The starting design is an 80-residue minibinder that lays its first strand alongside a strand of a bacterial DNA methyltransferase, pairing with it backbone to backbone.

Target sequence, possibly one domain of the enzyme: MRGAKESKTKRARNLRSASTDAEGTLWYRLRARRLNGYKFVRQEPIGPYTVDFICREQRLVIEVDGGQHADSQPDAIRDKWLVDHNYRVLRFWNNDVTSNLVGVLETILTTLAEAPPHPDR

Starting binder: DRRFIVAGSGMTLYLAVEDASGESVPIRVRLRRDGDRLRIAVSIIGSPIPPETVTIPASSTQRAVRREIRRLVRRALRRR

Folding the sequences together gives this model.
């Protein structure tokens, strides 16, 4: 009885956690400097917010979004704060990460190759 | 040089740009791929003004996409 309850609950949580599965999929490719030697940190506090991934040297934040858009007031405030503090934010949909990981990684690499927002140049 | 790559159905990029007076303005760039077309929308974060938009070939180069983004940013800043 308890095992069957836990199994059903575990399966439901796994199905509902598709966004965390997409995060895990992307993290596997970013961790340990696997993406062209850039250092990414996962679930990193930046000011009052926690971001999915960040490369601090390039001031690039990566977000994997399960359905939220920058149209909501809390998202707009957060996005503006990050940009005001000279971070770039790339936001991808969960489905794009799971169904086109190569394209997501190429987009990240292209953005990393551009100068960071604080160009002294 | 390189072609601009859009992951899946689209992506969003947030960053600051400087206006003519040197003021930092937070912008949102939204790119959406629809077949062989690429739609670019630029807006100022927190502004009620509608985005500036353009549609170009999905085969466009990095340089062409950057040029269109800069043009849209200039238009958005003028309406501010």
């Amino acid at each position: 009885m308890r095992g069957a309850k836990e199994s059903k609950t575990k399966r439901a949580r796994n199905l509902r956690s598709a966004s965390t599965d997409a995060e895990g999929t992307l993290w596997y490719r970013l961790r340990a400097r696997r993406l062209n030697g850039y250092k990414f940190v996962r679930q990193e506090p930046i000011g009052p917010y926690t971001v999915d991934f960040i490369c601090r040297e390039q001031r690039l934040v990566i977000e994997v979004d399960g359905g939220q858009h920058a149209d909501s007031q809390p998202d707009a405030i957060r996005d503006k704060w990050l940009v005001d503090h000279n971070y770039r934010v790339l936001r991808f949909w969960n489905n794009d990460v799971t169904s086109n990981l190569v394209g997501v990684l190429e987009t990240i690499l292209t953005t990393l190759a551009e100068a960071p927002p604080h160009p002294d140049r | 040089d390189r072609r601009f790559i859009v992951a899946g159905s689209g992506m969003t990029l947030y960053l600051a740009v400087e206006d003519a007076s040197g003021e930092s303005v937070p912008i949102r760039v939204r790119l959406r791929r629809d077949g062989d077309r690429l739609r670019i929308a630029v807006s100022i974060i927190g502004s009620p003004i509608p985005p500036e938009t353009v549609t170009i070939p999905a085969s466009s180069t990095q340089r062409a996409v950057r040029r269109e983004i800069r043009r849209l940013v200039r238009r958005a800043l003028r309406r501010r």

Binder Thr12 and Tyr14 make the pairing, with target Arg91 and Val89 respectively. Along the same binder strand, Met11 rests against target Phe92 and Thr107, and Leu13 against target Leu90. Binder Pro26, in the second strand, and Ile45, in a loop, meet a target helix at Val83 and Lys80. Every structure and binding effect here is computed, not measured.

## Round 1: P26R

What P26R does to predicted binding, relative to the start, is reduce it sharply. Binder Pro26 sits against target Val83, and with arginine there the binder has no reliable placement. A long, charged chain is presumably a poor substitute for a compact ring on that nonpolar spot.

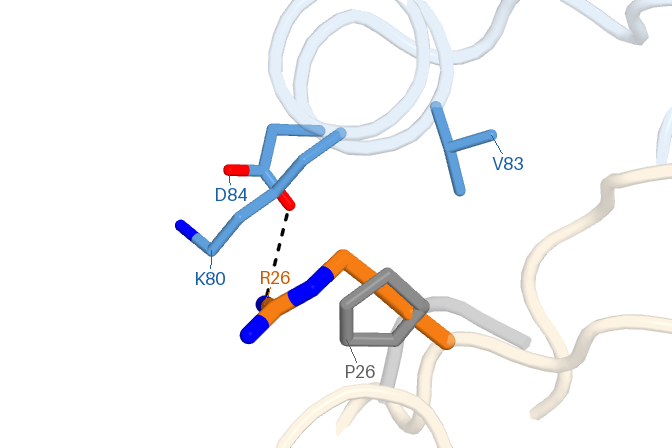
P26R beside target Lys80, Val83 and Asp84, with the old side chain gray, the new one orange and target residues blue. The close-ups each come from a single predicted structure, whose polar contacts are dashed; only those that persist from model to model count as bonds in the text.

## Round 2: M11R

On this prediction, M11R would make binding much weaker. Binder Met11 lies against target Phe92 and Thr107, whereas the arginine variant cannot be docked with confidence. The likely cost is putting a charge where a greasy, flexible chain covers an aromatic ring.

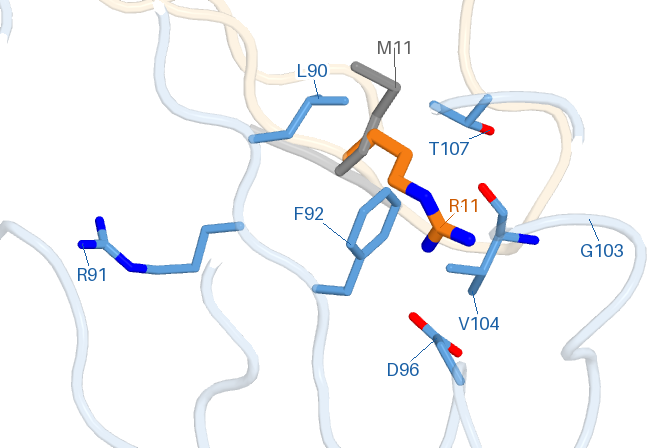
M11R laid onto the earlier pose, near target Phe92, Val104 and Thr107.

## Round 3: Y14K

Y14K likely makes for a looser binder than the start, as modelled. Binder Tyr14 touches target Asp79, Val89 and Arg91 and hydrogen-bonds to that arginine. Lysine could in principle pair with Asp79, but no dependable complex emerges, perhaps because it also brings a positive charge up to Arg91.

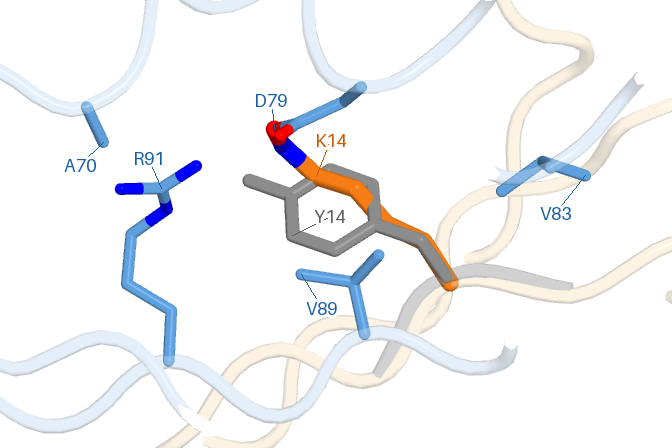
Y14K with target Asp79, Val89 and Arg91.

## Round 4: Y14W

The computed effect of Y14W is a large loss of binding. Tryptophan keeps an aromatic ring on the binder's pairing strand, yet the docking becomes uncertain. It lacks tyrosine's hydroxyl and may be too broad for the space by target Asp79 and Arg91.

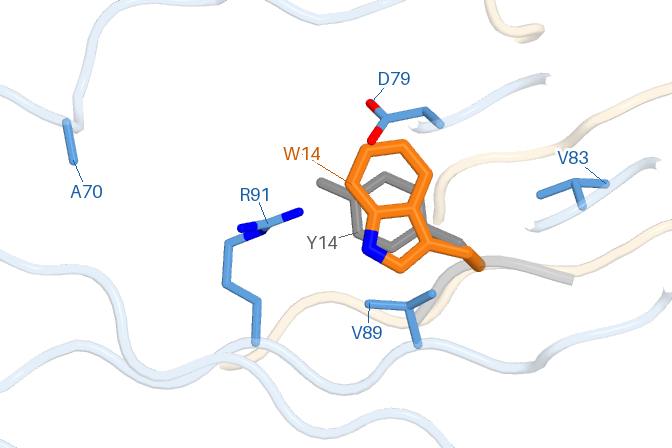
Y14W among target Asp79, Val83, Val89 and Arg91.

## Round 5: P26F

By this prediction, P26F would leave binding far weaker. Phenylalanine is nonpolar, like the target Val83 that binder Pro26 touches, but the variant finds no convincing seat. That suggests size or backbone shape matters here as well as greasiness. The start is still the running best.

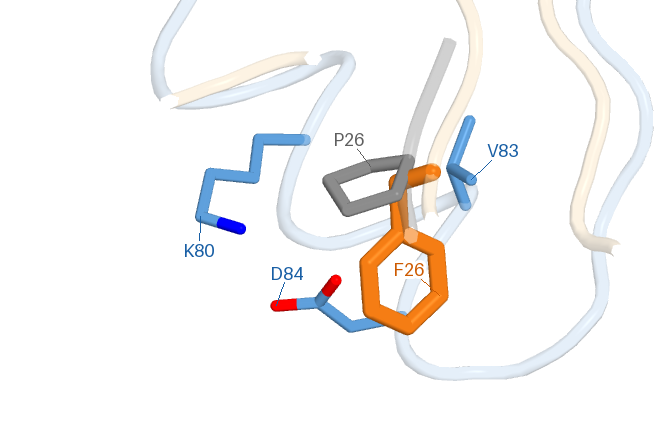
P26F facing target Lys80, Val83 and Asp84.

## Round 6: V73I

V73I likely gives a tighter binder than the start, according to the model. Neither valine nor isoleucine at this position in the binder's helix keeps a steady hold on the target, and binder Pro26 loses its contact with target Val83, so the contacts don't explain the gain. Isoleucine's greater tendency to form helices could contribute. The swap is carried forward.

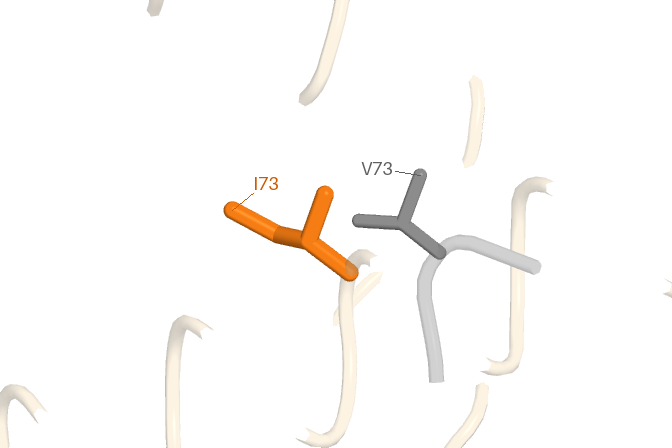
V73I, with no target residue near enough to draw.

## Round 7: I5L

What I5L does to predicted binding, relative to the running best, is essentially nothing. In its loop, binder Ile5 leans on target Asn100 and hydrogen-bonds to it through the backbone. Leucine keeps the bond and gives up the packing, which therefore seems to count for little. Ile5 stays.

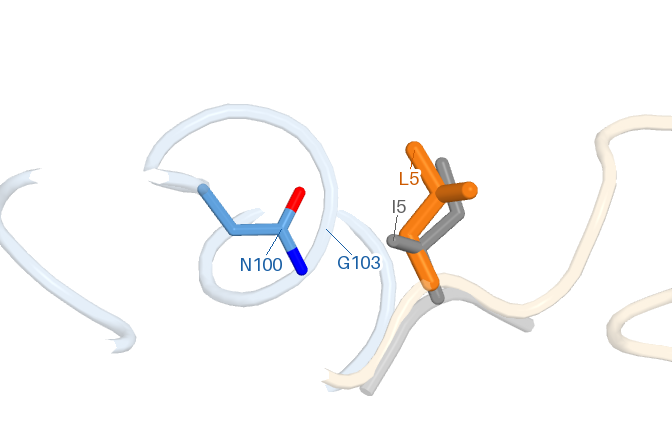
I5L next to target Asn100 and Gly103.

## Round 8: M11E

As computed, M11E would weaken binding greatly. Binder Met11's fit against target Phe92 and Thr107 gives way to a complex too uncertain to read. With both charges now faring badly, the simplest inference is that this patch needs a nonpolar partner.

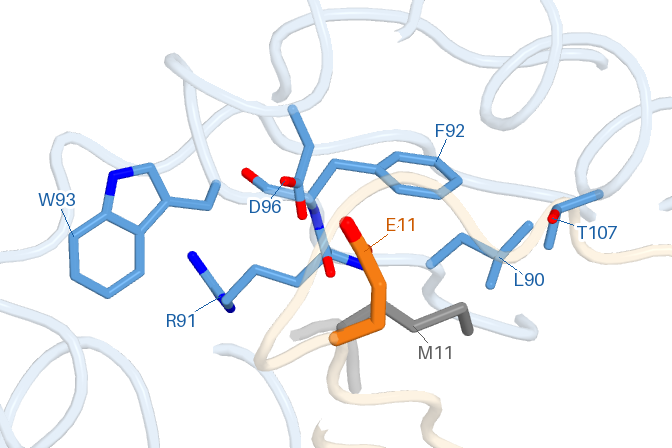
M11E laid onto the earlier pose, near target Phe92, Asp96 and Thr107.

## Round 9: Y14D

Y14D is predicted to make a far tighter binder than the running best. Binder Asp14 gives up tyrosine's packing on target Asp79 and Val89, keeps the backbone pairing with Val89, and forms a salt bridge with target Arg91. Binder Arg28 gains its own bridge to target Asp79, and binder Pro26 returns to target Val83.

Like charges also come close: binder Asp14 to target Asp79, and binder Arg28 to target Arg91. The attractions in this alternating arrangement apparently outweigh the repulsions, and neither lysine nor tryptophan could supply the negative charge. Y14D joins V73I in the running best.

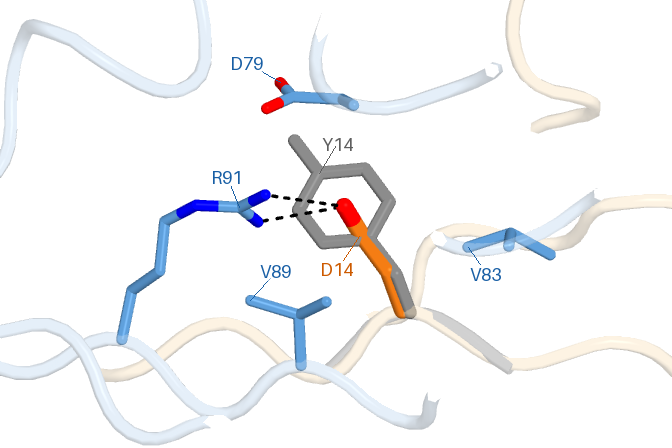
Y14D with target Asp79, Val83, Val89 and Arg91.

## Round 10: P26I

What P26I does in the model is cut binding severely. Binder Pro26 now nestles against both Lys80 and Val83 of the target, and isoleucine leaves the binder without a trustworthy position. Even a moderately sized, strand-friendly hydrophobe falls short, which points toward proline's particular shape.

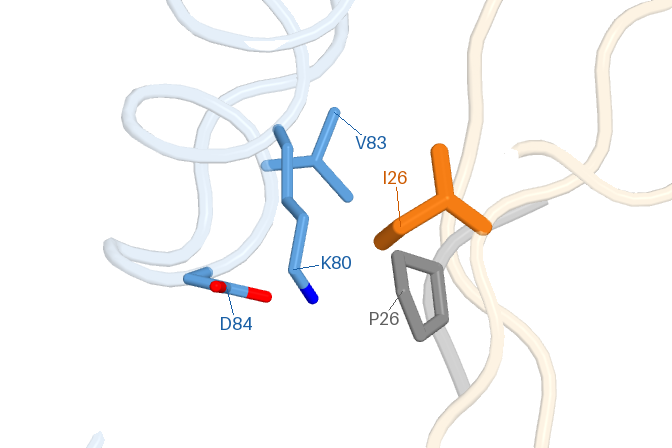
P26I beside target Lys80, Val83 and Asp84.

## Round 11: R66L

On this prediction, R66L would make binding much weaker. Arg66, in the binder's helix, only grazes target Thr110 and Glu114, while leucine settles against Glu114. Closer contact need not be better chemistry: the swap removes a positive charge near an acid and offers a nonpolar surface instead, which may account for the loss.

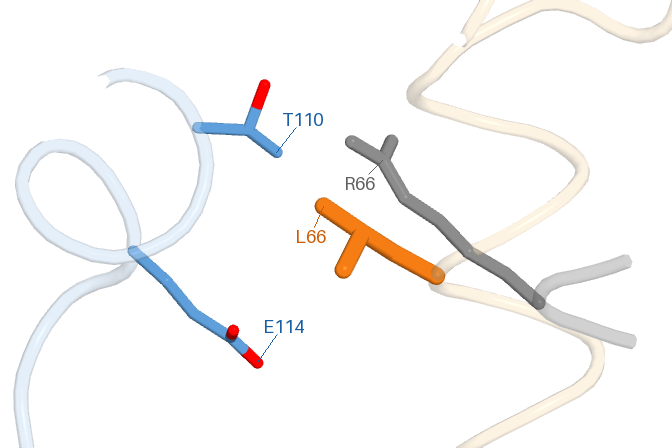
R66L with target Thr110 and Glu114.

## Round 12: G8A

G8A likely leaves the binder neither tighter nor looser, as modelled. Gly8, in a binder loop, just brushes target Asp96 and Asn100. Alanine rests on Asp96, and binder Ser9 gains a hydrogen bond to the same residue. These additions bring no clear benefit, so Gly8 stays.

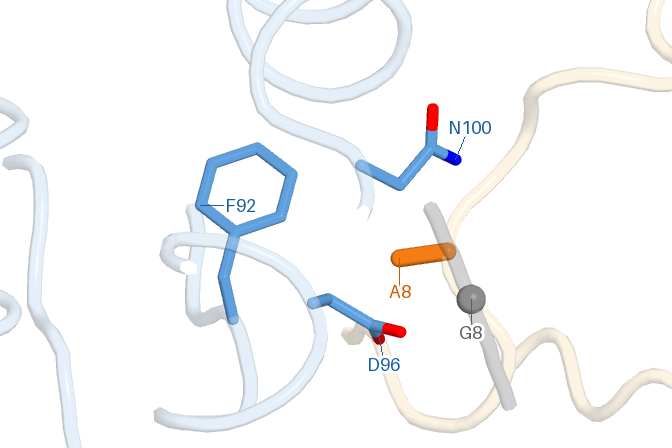
G8A near target Phe92, Asp96 and Asn100.

## Round 13: A16W

The predicted effect of A16W is a steep drop in binding. Ala16, on the binder's first strand, scarcely reaches target Val83. Tryptophan presses against target Asp79, Lys80 and Val83, but the binder now sits differently. The ring probably cannot fit the original arrangement, so its contacts come at the price of moving the binder.

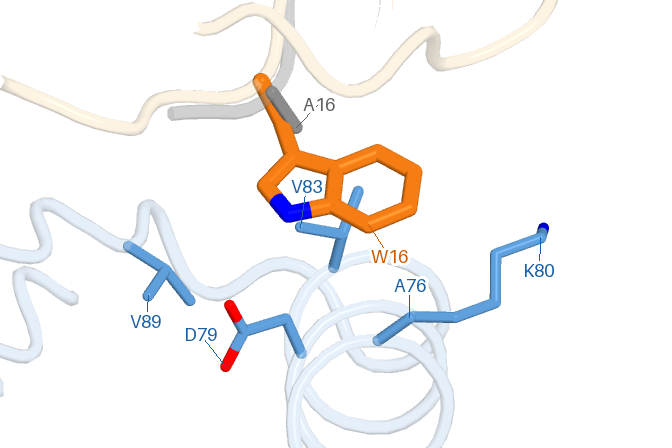
A16W, with the old binder laid onto the new pose, near target Asp79, Lys80 and Val83.

## Round 14: T12I

By this computation, T12I would make binding weaker. Binder residue 12 keeps its backbone pairing with target Arg91, and binder Ile5 gains a contact with target Glu106, so no lost contact explains the result. A small polar side chain may simply suit the neighbourhood of that arginine better.

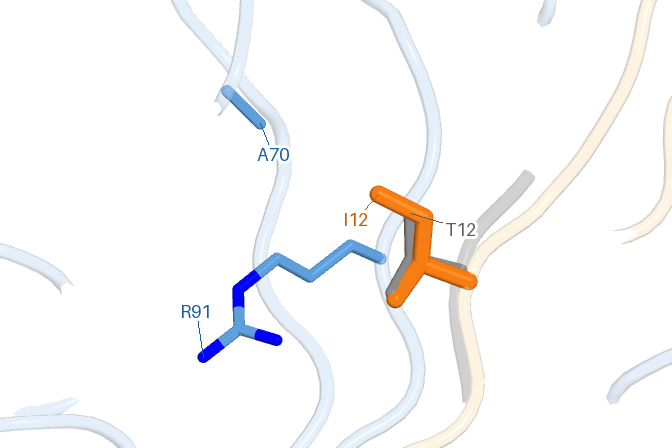
T12I beside target Ala70 and Arg91.

## Round 15: P26N

P26N is expected to give a far looser binder than the running best. Asparagine still touches target Val83 and adds a hydrogen bond to target Asp84. Elsewhere, binder Ala7 meets target Asp96, and binder Gln62 hydrogen-bonds to target Glu106 and Thr110. However, target Lys80 loses its packing with both binder residue 26 and binder Ile45. Proline plausibly maintains a local fit that extra polar contacts cannot replace.

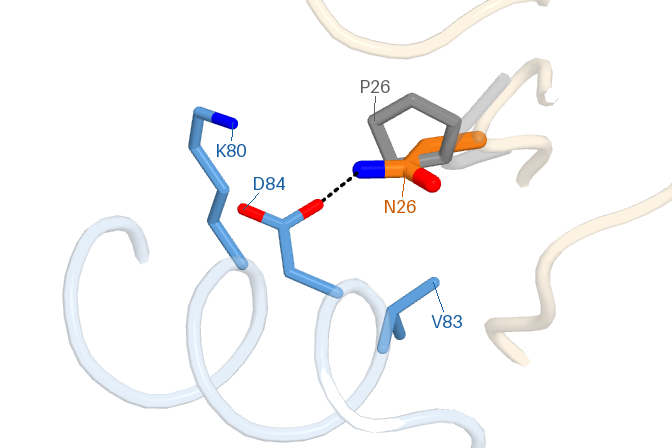
P26N with target Lys80, Val83 and Asp84.

## Round 16: L15M

What L15M does to computed binding is next to nothing. Leu15, on the binder's first strand, only skims target Val83, Tyr87 and Arg88, and methionine does the same. One similarly sized nonpolar chain replaces another without engaging anything new, and the swap is not kept.

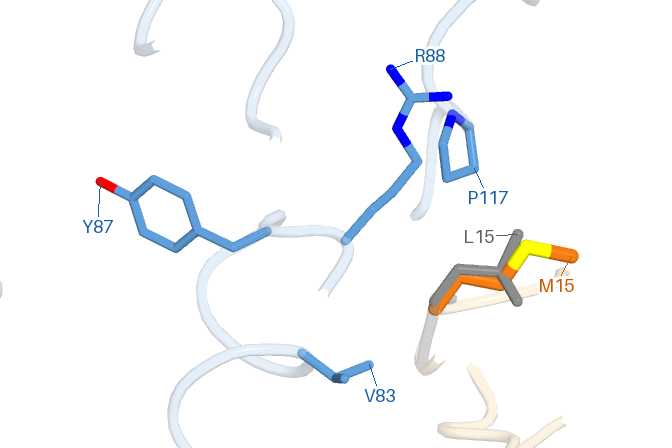
L15M near target Val83, Tyr87, Arg88 and Pro117.

## Round 17: T12Y

On this prediction, T12Y would weaken binding. Tyrosine preserves the backbone pairing with target Arg91 and lies against that residue, while binder Asp14 gains packing on target Val89. Again the contacts don't account for the loss, though both larger, greasier replacements now trail threonine.

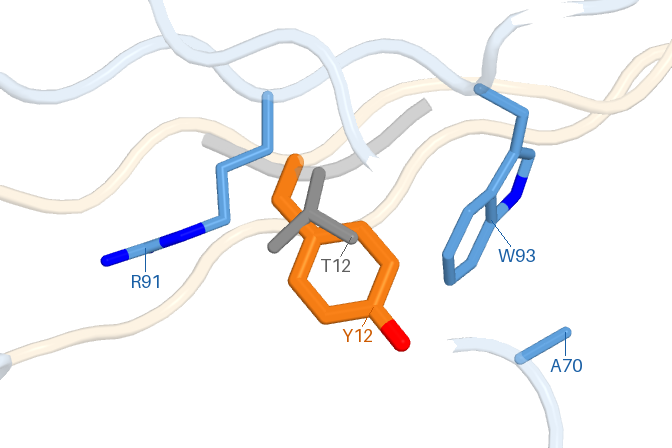
T12Y with target Ala70, Arg91 and Trp93.

## Round 18: L15Y

L15Y likely makes a tighter binder than the running best, as modelled. Where leucine makes only glancing contact, binder Tyr15 lies against target Arg88, Pro116 and Pro117 and hydrogen-bonds to the backbone of Pro117. Binder Val17 also gains contact with target His118 and Pro119, and binder Ser9 bonds to target Asp96. Aromatic rings stack well on prolines, and tyrosine's ring and hydroxyl seem to engage the target's C-terminal tail in a way leucine and methionine cannot. The swap is kept.

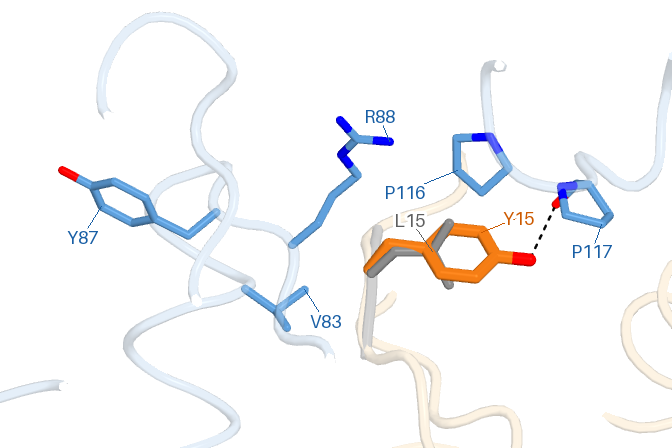
L15Y among target Tyr87, Arg88, Pro116 and Pro117.

## The resulting design and what the target wants

The best design overall is V73I+Y14D+L15Y, predicted to bind far better than the start and with a confidently modelled interface.

Final binder: DRRFIVAGSGMTLDYAVEDASGESVPIRVRLRRDGDRLRIAVSIIGSPIPPETVTIPASSTQRAVRREIRRLIRRALRRR

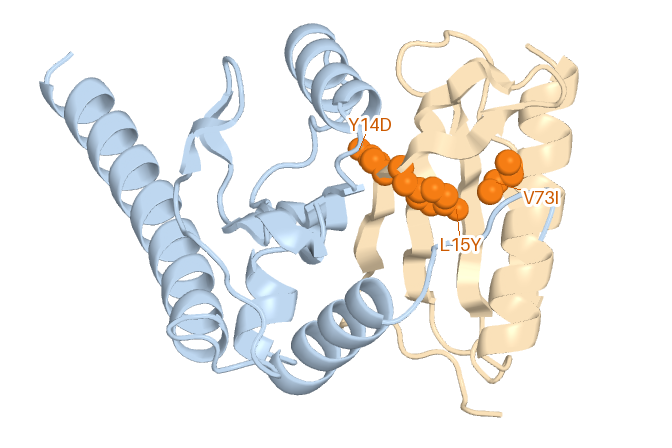
The final complex, target pale blue and binder pale orange, with the side chains changed by V73I+Y14D+L15Y as orange spheres.

The predictions favor a binder strand that pairs with target Val89 and Arg91 and presents nonpolar side chains, Met11 and Leu13, to target Phe92, Thr107 and Leu90. On the strand's other face they favor modest, polar Thr12 and a short acid at position 14, which works with binder Arg28 to complement target Arg91 and Asp79. Against target Lys80 and Val83, binder Pro26 is strongly preferred to every replacement tried.

They also favor engaging the target's proline-rich tail with tyrosine at binder position 15. In the final model the binder's helix joins in: Arg66 forms a salt bridge with target Glu114, and binder Ile69, Arg70, Ile73 and Arg74 lie along the tail, though positions 69, 70 and 74 are untested.

The things to avoid, on these predictions, are a charge at binder position 11, larger hydrophobes at 12, lysine or tryptophan at 14, a bulky ring at 16, replacing Pro26, and trading Arg66 for a hydrophobe. Several variants add contacts and still fare worse, so judge a swap by whether its charge and shape suit the site while preserving how the binder sits.